Researcher: The target is a putative transcriptional regulator from Alphaproteobacteria.

Target sequence: MPGLELDLETFEQKATEVADILRALANERRLMILCKLVEWGEANVTSLVEAVGLSQSALSQHLAKMRDEGIVTTRRESQTIWYRIADPRIEQLFGLLYELYCKQAKTDKSA

Starting antibody Fv: VH: EVQLVQSGAEVKKPGASVKVSCKASGYTSTSNIVHWVRQAPGQGLEWIGGIIPVIGTTVYRRKFQGRVTMTADTSTSTVYMELSSLRSEDTAVYYCARQDLLTSDEVWGQGTLVTVSS VL: DVQVTQSPSSLSASVGDRVTITCRSSQSLDYDDDDNFLSWYLHKPGKAPQLLIYEASNRASGVPDRFSGSGSGTDFTLTISSLQPEDFATYYCMQSLKDPHTFGQGTKVEIK

Modeller: All structures and changes in binding here are computed rather than measured, and come from how a structure prediction model rates each variant's interface.

Researcher: Numbering each chain sequentially, the first variant changes VL glutamate 55 to methionine and VL leucine 97 to arginine. Glu55 forms a salt bridge with target Lys65, and Leu97 shares a backbone hydrogen bond with target Ser55. What happens?

Modeller: Predicted binding is about the same, so the starting design remains the current lead. Met55 rests against target Gln61. Arg97 keeps the backbone bond and touches target Leu54, but sits near the like charge of target Arg29. The pose shifts, with VH Gln99 gaining hydrogen bonds to target Ser57 while VL loses bonds to target Asn27 and Gly53. Gains and losses may cancel.

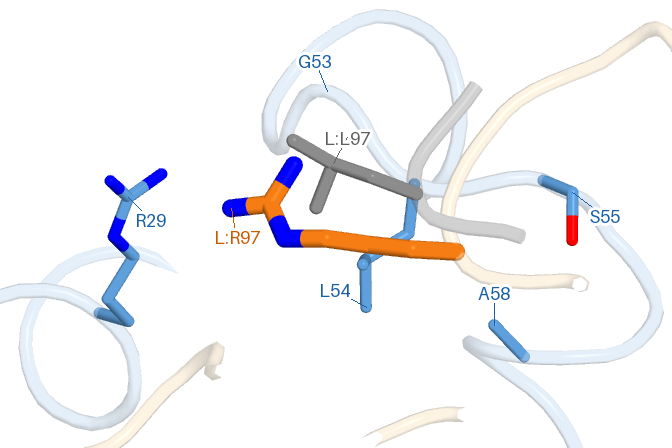
VL leucine 97 to arginine near target Arg29, Leu54 and Ser55, with the old side chain gray, the new one orange and target residues blue. These views use one predicted model apiece and draw its polar contacts as dashes; the discussion ignores those that don't recur across predictions.

Researcher: What about VH valine 54 to glutamate with VL aspartate 99 to histidine? The Val54 backbone hydrogen-bonds to target Arg76, while Asp99 lies against target Ser55 and bonds to the backbone of target Gln56.

Modeller: Predicted binding is weaker. The variant has no reliable pose, so its contacts are unknown. Histidine may fail to replace aspartate as a hydrogen-bond acceptor, but either edit could be responsible.

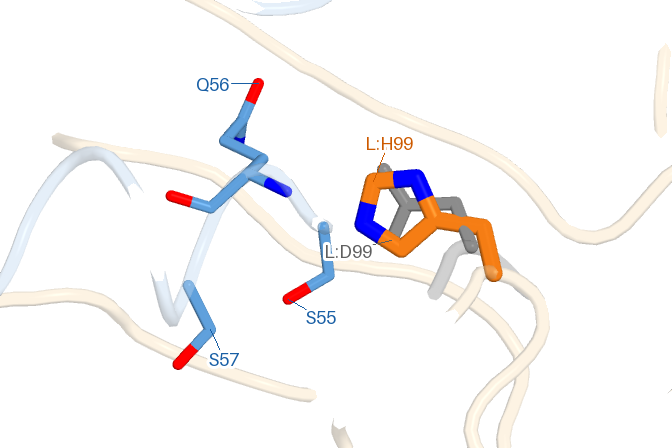
VL aspartate 99 to histidine, with target Ser55, Gln56 and Ser57.

Researcher: VL Asp32 touches target Asn27 and bonds to the backbone of target Glu28, and VL Phe37 sits against target Ala58. Suppose we change aspartate 32 to asparagine and phenylalanine 37 to isoleucine?

Modeller: That pair is predicted to be damaging, and the antibody's placement is uncertain. Losing a charge or a flat aromatic surface could matter, though the effects cannot be separated.

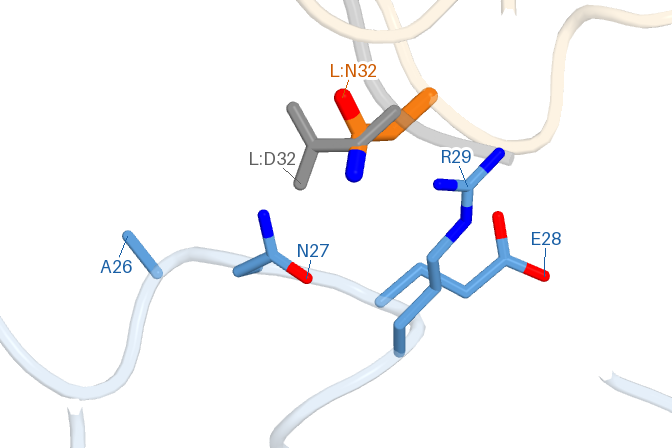
VL aspartate 32 to asparagine, beside target Asn27, Glu28 and Arg29.

Researcher: Next are VL aspartate 35 to glutamine and VL histidine 101 to tyrosine. Asp35 hydrogen-bonds to target Asn27 and holds target Arg29 through a backbone bond and a salt bridge. His101 hydrogen-bonds to target Ser57.

Modeller: The result is weaker predicted binding, without a trustworthy structure to inspect. Glutamine cannot form a salt bridge, and tyrosine may be too long to reproduce the histidine's bond.

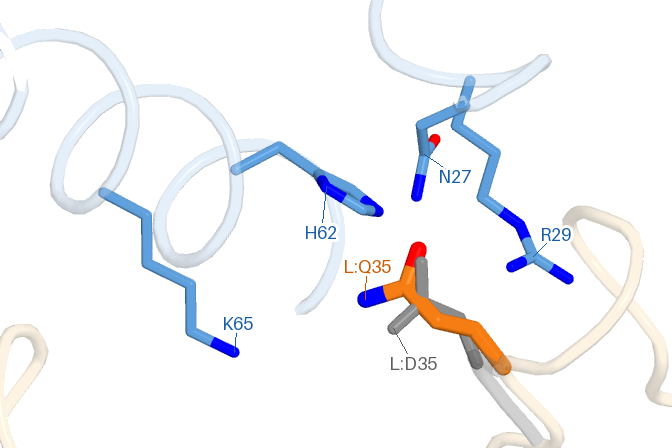
VL aspartate 35 to glutamine, overlaid on the earlier design's pose, with target Asn27, Arg29, His62 and Lys65.

Researcher: How do VL serine 96 to leucine and VL lysine 98 to serine fare? The Ser96 backbone bonds to target Ser55, and Lys98 bonds to the backbone of target Gly53.

Modeller: Together they are predicted to be damaging. No dependable pose emerges, so I can only suggest that leucine crowds the loop or that serine lacks lysine's reach.

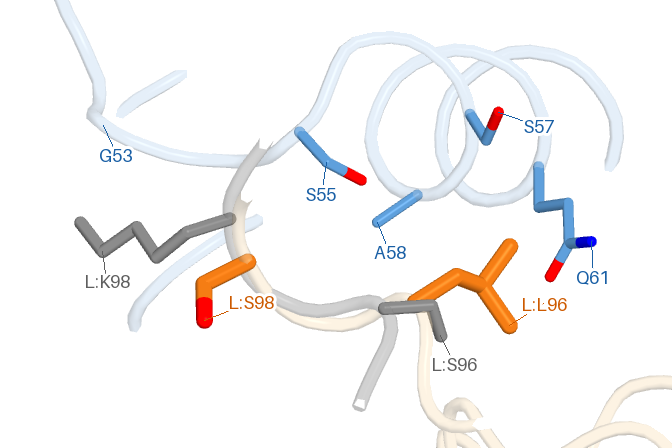
VL serine 96 to leucine and lysine 98 to serine, with target Gly53, Ser55 and Ala58.

Researcher: And VL leucine 97 to phenylalanine alone? Its contact is that backbone-to-backbone bond with target Ser55.

Modeller: Predicted binding is weaker, and the complex cannot be modelled with confidence. Arginine was tolerated here alongside another edit, so size alone is a poor explanation. Perhaps a rigid ring is harder to accommodate than a flexible chain.

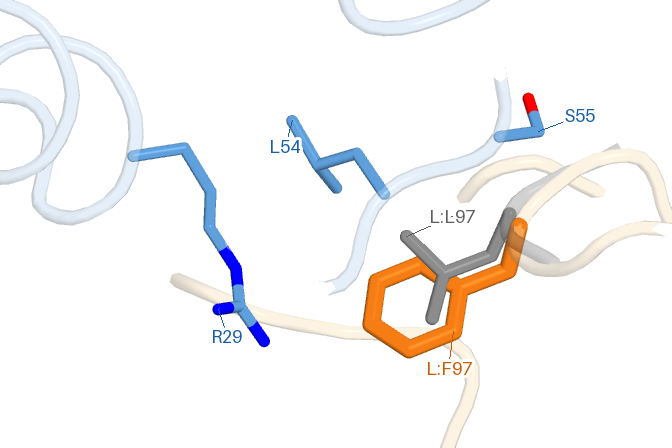
VL leucine 97 to phenylalanine, near target Arg29, Leu54 and Ser55.

Researcher: VH Gly50 only grazes target Gln56. What does glycine 50 to tyrosine do?

Modeller: It is predicted to be damaging, leaving the starting design as the current lead. The pose is too uncertain to read, but a large ring may not fit where there was no side chain.

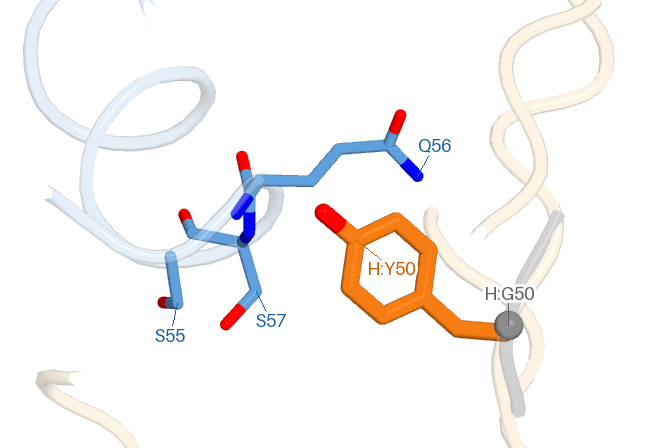
VH glycine 50 to tyrosine, overlaid on the earlier design's pose, with target Ser55, Gln56 and Ser57.

Researcher: VH Ile55 rests against target Gln79 and Ile81. What about isoleucine 55 to serine?

Modeller: Predicted binding is much stronger, and this variant becomes the current lead. Ser55 just brushes target Gln79, while VH Leu102 gains contact with target Lys65. A small polar residue may let the antibody settle more comfortably, although these contacts hardly explain so large a gain.

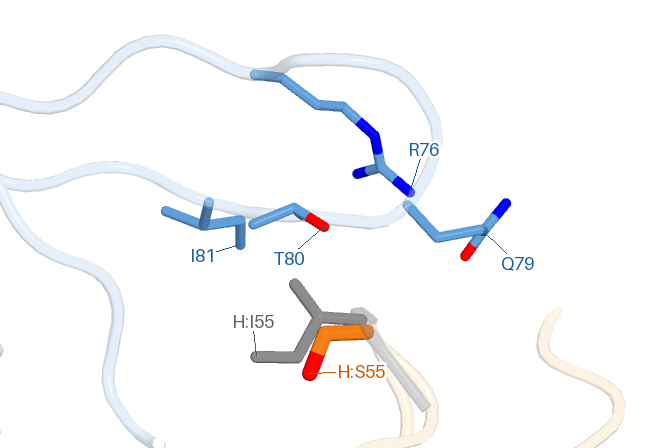
VH isoleucine 55 to serine, with target Arg76, Gln79 and Ile81.

Researcher: On that lead, take VL serine 96 to aspartate and VL aspartate 99 to glycine. Both original residues contact target Ser55, and Asp99 also bonds to the backbone of target Gln56.

Modeller: The pair is predicted to be severely damaging, with no credible placement on the target. Glycine removes a hydrogen-bonding side chain and may loosen the loop, while position 96 may need to stay small. Neither edit is isolated.

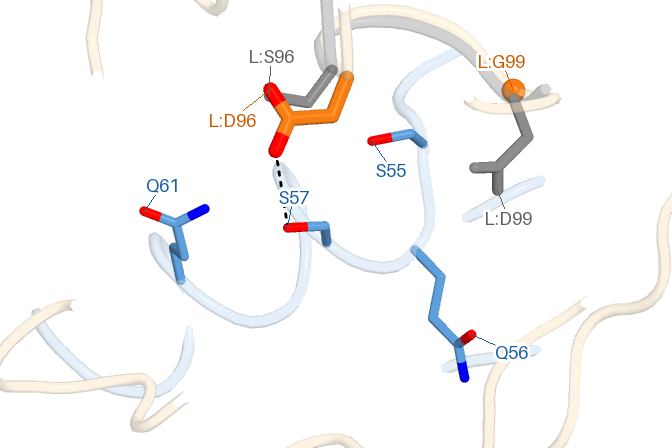
VL serine 96 to aspartate and aspartate 99 to glycine, with target Ser55, Gln56, Ser57 and Gln61.

Researcher: Now consider VL phenylalanine 37 to tyrosine with VL glutamate 55 to aspartate. Phe37 touches target Ala58, and Glu55 has its salt bridge to target Lys65.

Modeller: This is predicted to be advantageous, and both edits join the current lead. Tyr37 keeps the Ala58 contact and adds a hydrogen bond to target His62, while the shorter Asp55 makes no consistent contact. Adding a hydroxyl while keeping the ring plausibly helps, though the gain belongs to the pair. The Glu55 salt bridge looks dispensable, as in the methionine variant.

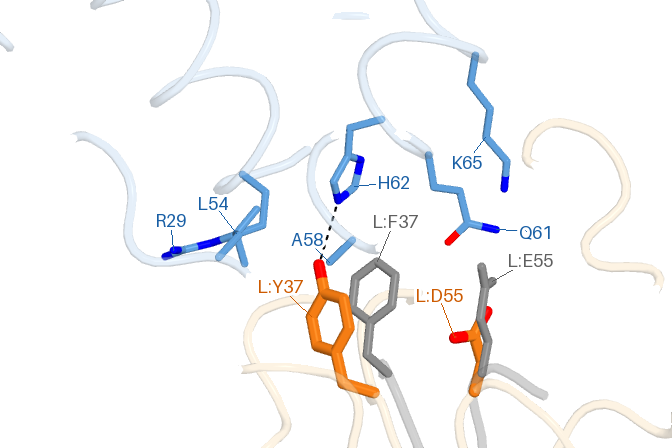
VL phenylalanine 37 to tyrosine and glutamate 55 to aspartate, with target Ala58, His62 and Lys65.

Researcher: In the current lead, VL Asp35 hydrogen-bonds to target Asn27. What follows from aspartate 35 to histidine?

Modeller: Predicted binding is weaker. His35 only skims target Asn27 and His62, and VH Leu101 loses contact with target Ala64. A short, charged acceptor probably suits this spot, which also fits the earlier glutamine variant.

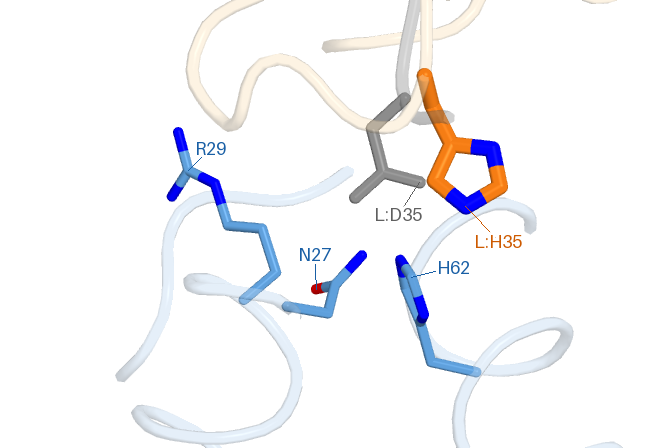
VL aspartate 35 to histidine, beside target Asn27, Arg29 and His62.

Researcher: What about VH leucine 101 to tyrosine with VL tyrosine 31 to aspartate? Leu101 lies along target Ser60, Gln61 and Ala64, and Tyr31 leans on target Arg29.

Modeller: Here predicted binding is far weaker. Tyr101 touches the same residues, and Asp31 hydrogen-bonds to target Asn27 and His62. VL Asp35 even gains a salt bridge to target Lys65. However, VH Leu102 leaves target Lys65 and Asp68, and VH Ser104 loses its bond to target Gln61. The new polar contacts apparently cannot compensate for disturbing this VH loop's fit along the helix.

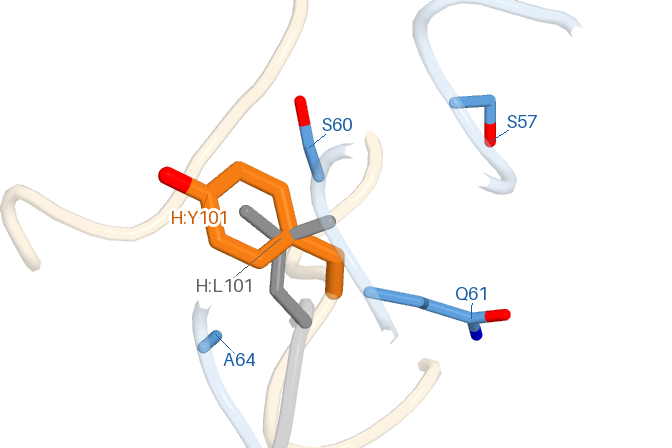
VH leucine 101 to tyrosine, with target Ser57, Ser60, Gln61 and Ala64.

Researcher: And VH serine 104 to leucine, at the residue that hydrogen-bonds to target Gln61?

Modeller: That edit is predicted to be damaging. Leu104 touches Gln61, but its side chain cannot hydrogen-bond. VH Gln99 picks up a bond to Gln61, while VH Leu101 loses target Ala64. The small serine may both supply a bond and keep the loop seated.

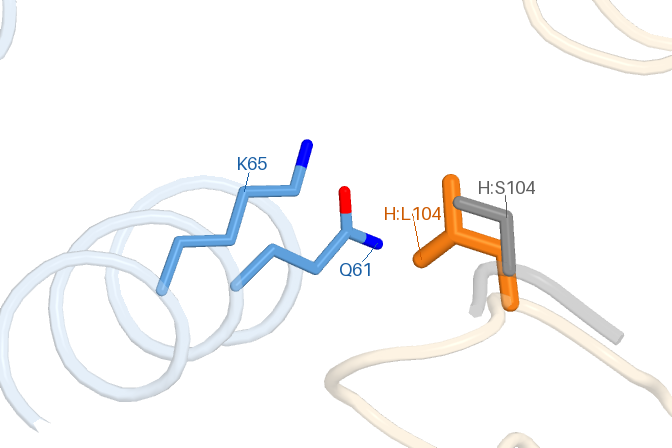
VH serine 104 to leucine, near target Gln61 and Lys65.

Researcher: Another variant has VH threonine 57 to aspartate and VL asparagine 36 to isoleucine. Thr57 lightly contacts target Thr46 and Gln56, and Asn36 has no persistent target contact.

Modeller: Predicted binding is stronger, so the current lead takes both edits. Asp57 only grazes target Val45, Thr46 and Gln56, and Ile36 has no regular partner on the target. Meanwhile, target Arg29 trades its contact with VL Tyr31 for a salt bridge to VL Asp30. The benefit may be indirect, through loop shape, but the contacts do not reveal which edit matters.

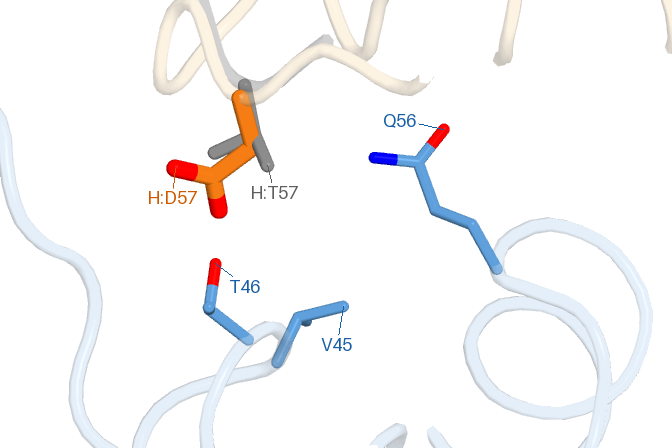
VH threonine 57 to aspartate, with target Val45, Thr46 and Gln56.

Researcher: What of VH leucine 102 to aspartate with VL lysine 98 to tyrosine? Leu102 sits against target Ala64, Lys65 and Asp68, and Lys98 bonds to the backbone of target Gly53.

Modeller: The combination is predicted to be damaging. Asp102 forms a salt bridge with target Arg67 but lies near the negative Asp68, and Tyr98 loses the Gly53 bond. New polar contacts appear elsewhere, yet VH Leu101, VH Ser104 and VL Asp30 lose target Ala64, Gln61 and Arg29, respectively. Lost nonpolar contact, repulsion and the missing lysine bond could all contribute.

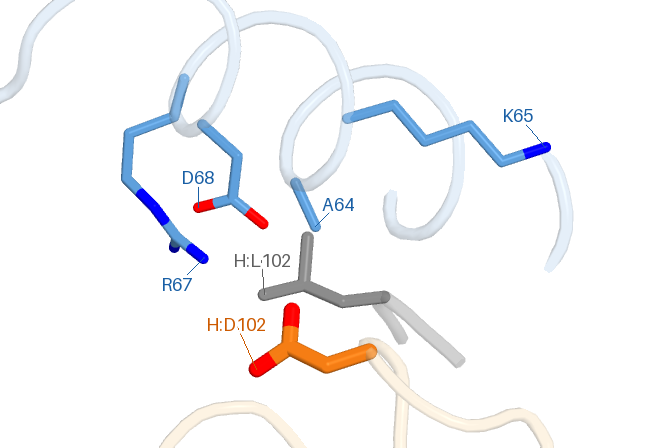
VH leucine 102 to aspartate, with target Ala64, Lys65, Arg67 and Asp68.

Researcher: Which design ranks best overall?

Modeller: The current lead, whose predicted binding is much stronger than the starting design's and whose interface is modelled confidently. In VH it carries isoleucine 55 to serine and threonine 57 to aspartate. In VL it carries asparagine 36 to isoleucine, phenylalanine 37 to tyrosine and glutamate 55 to aspartate.

Its sequence is: VH: EVQLVQSGAEVKKPGASVKVSCKASGYTSTSNIVHWVRQAPGQGLEWIGGIIPVSGDTVYRRKFQGRVTMTADTSTSTVYMELSSLRSEDTAVYYCARQDLLTSDEVWGQGTLVTVSS VL: DVQVTQSPSSLSASVGDRVTITCRSSQSLDYDDDDIYLSWYLHKPGKAPQLLIYDASNRASGVPDRFSGSGSGTDFTLTISSLQPEDFATYYCMQSLKDPHTFGQGTKVEIK

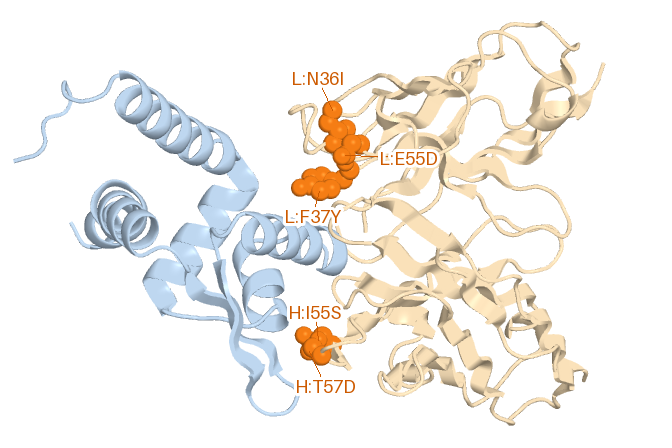
The whole final complex, with the target pale blue, the binder pale orange and side chains that differ from the start as orange spheres.

Researcher: So what does this target want from a binder?

Modeller: Along the target helix from Gln56 to Asp68, the predictions favor nonpolar contact supported by well-placed hydrogen bonds. That means leucines at VH 101 and 102, serine at VH 104 for target Gln61, and tyrosine at VL 37 for target Ala58 and His62. VH Ile33, Ile52 and Val59 surround target Gln56, though no variant tests them.

Around target Gly53 to Ser57, they favor keeping the backbone bonds of VL Ser96 and Leu97 and the polar side chains of VL Lys98, Asp99 and His101, mostly on evidence from paired edits. Aspartate at VL 35 suits target Asn27, and VL Asp30 pairs with target Arg29. Near target Gln79 and Ile81, a small polar serine at VH 55 gives the clearest predicted gain from a single edit.

The predictions argue against aromatic rings at VH 50 and VL 97, histidine at VL 35 and a bulky nonpolar residue at VH 104. They also disfavor new salt bridges that come at the expense of the VH leucines' fit against the helix.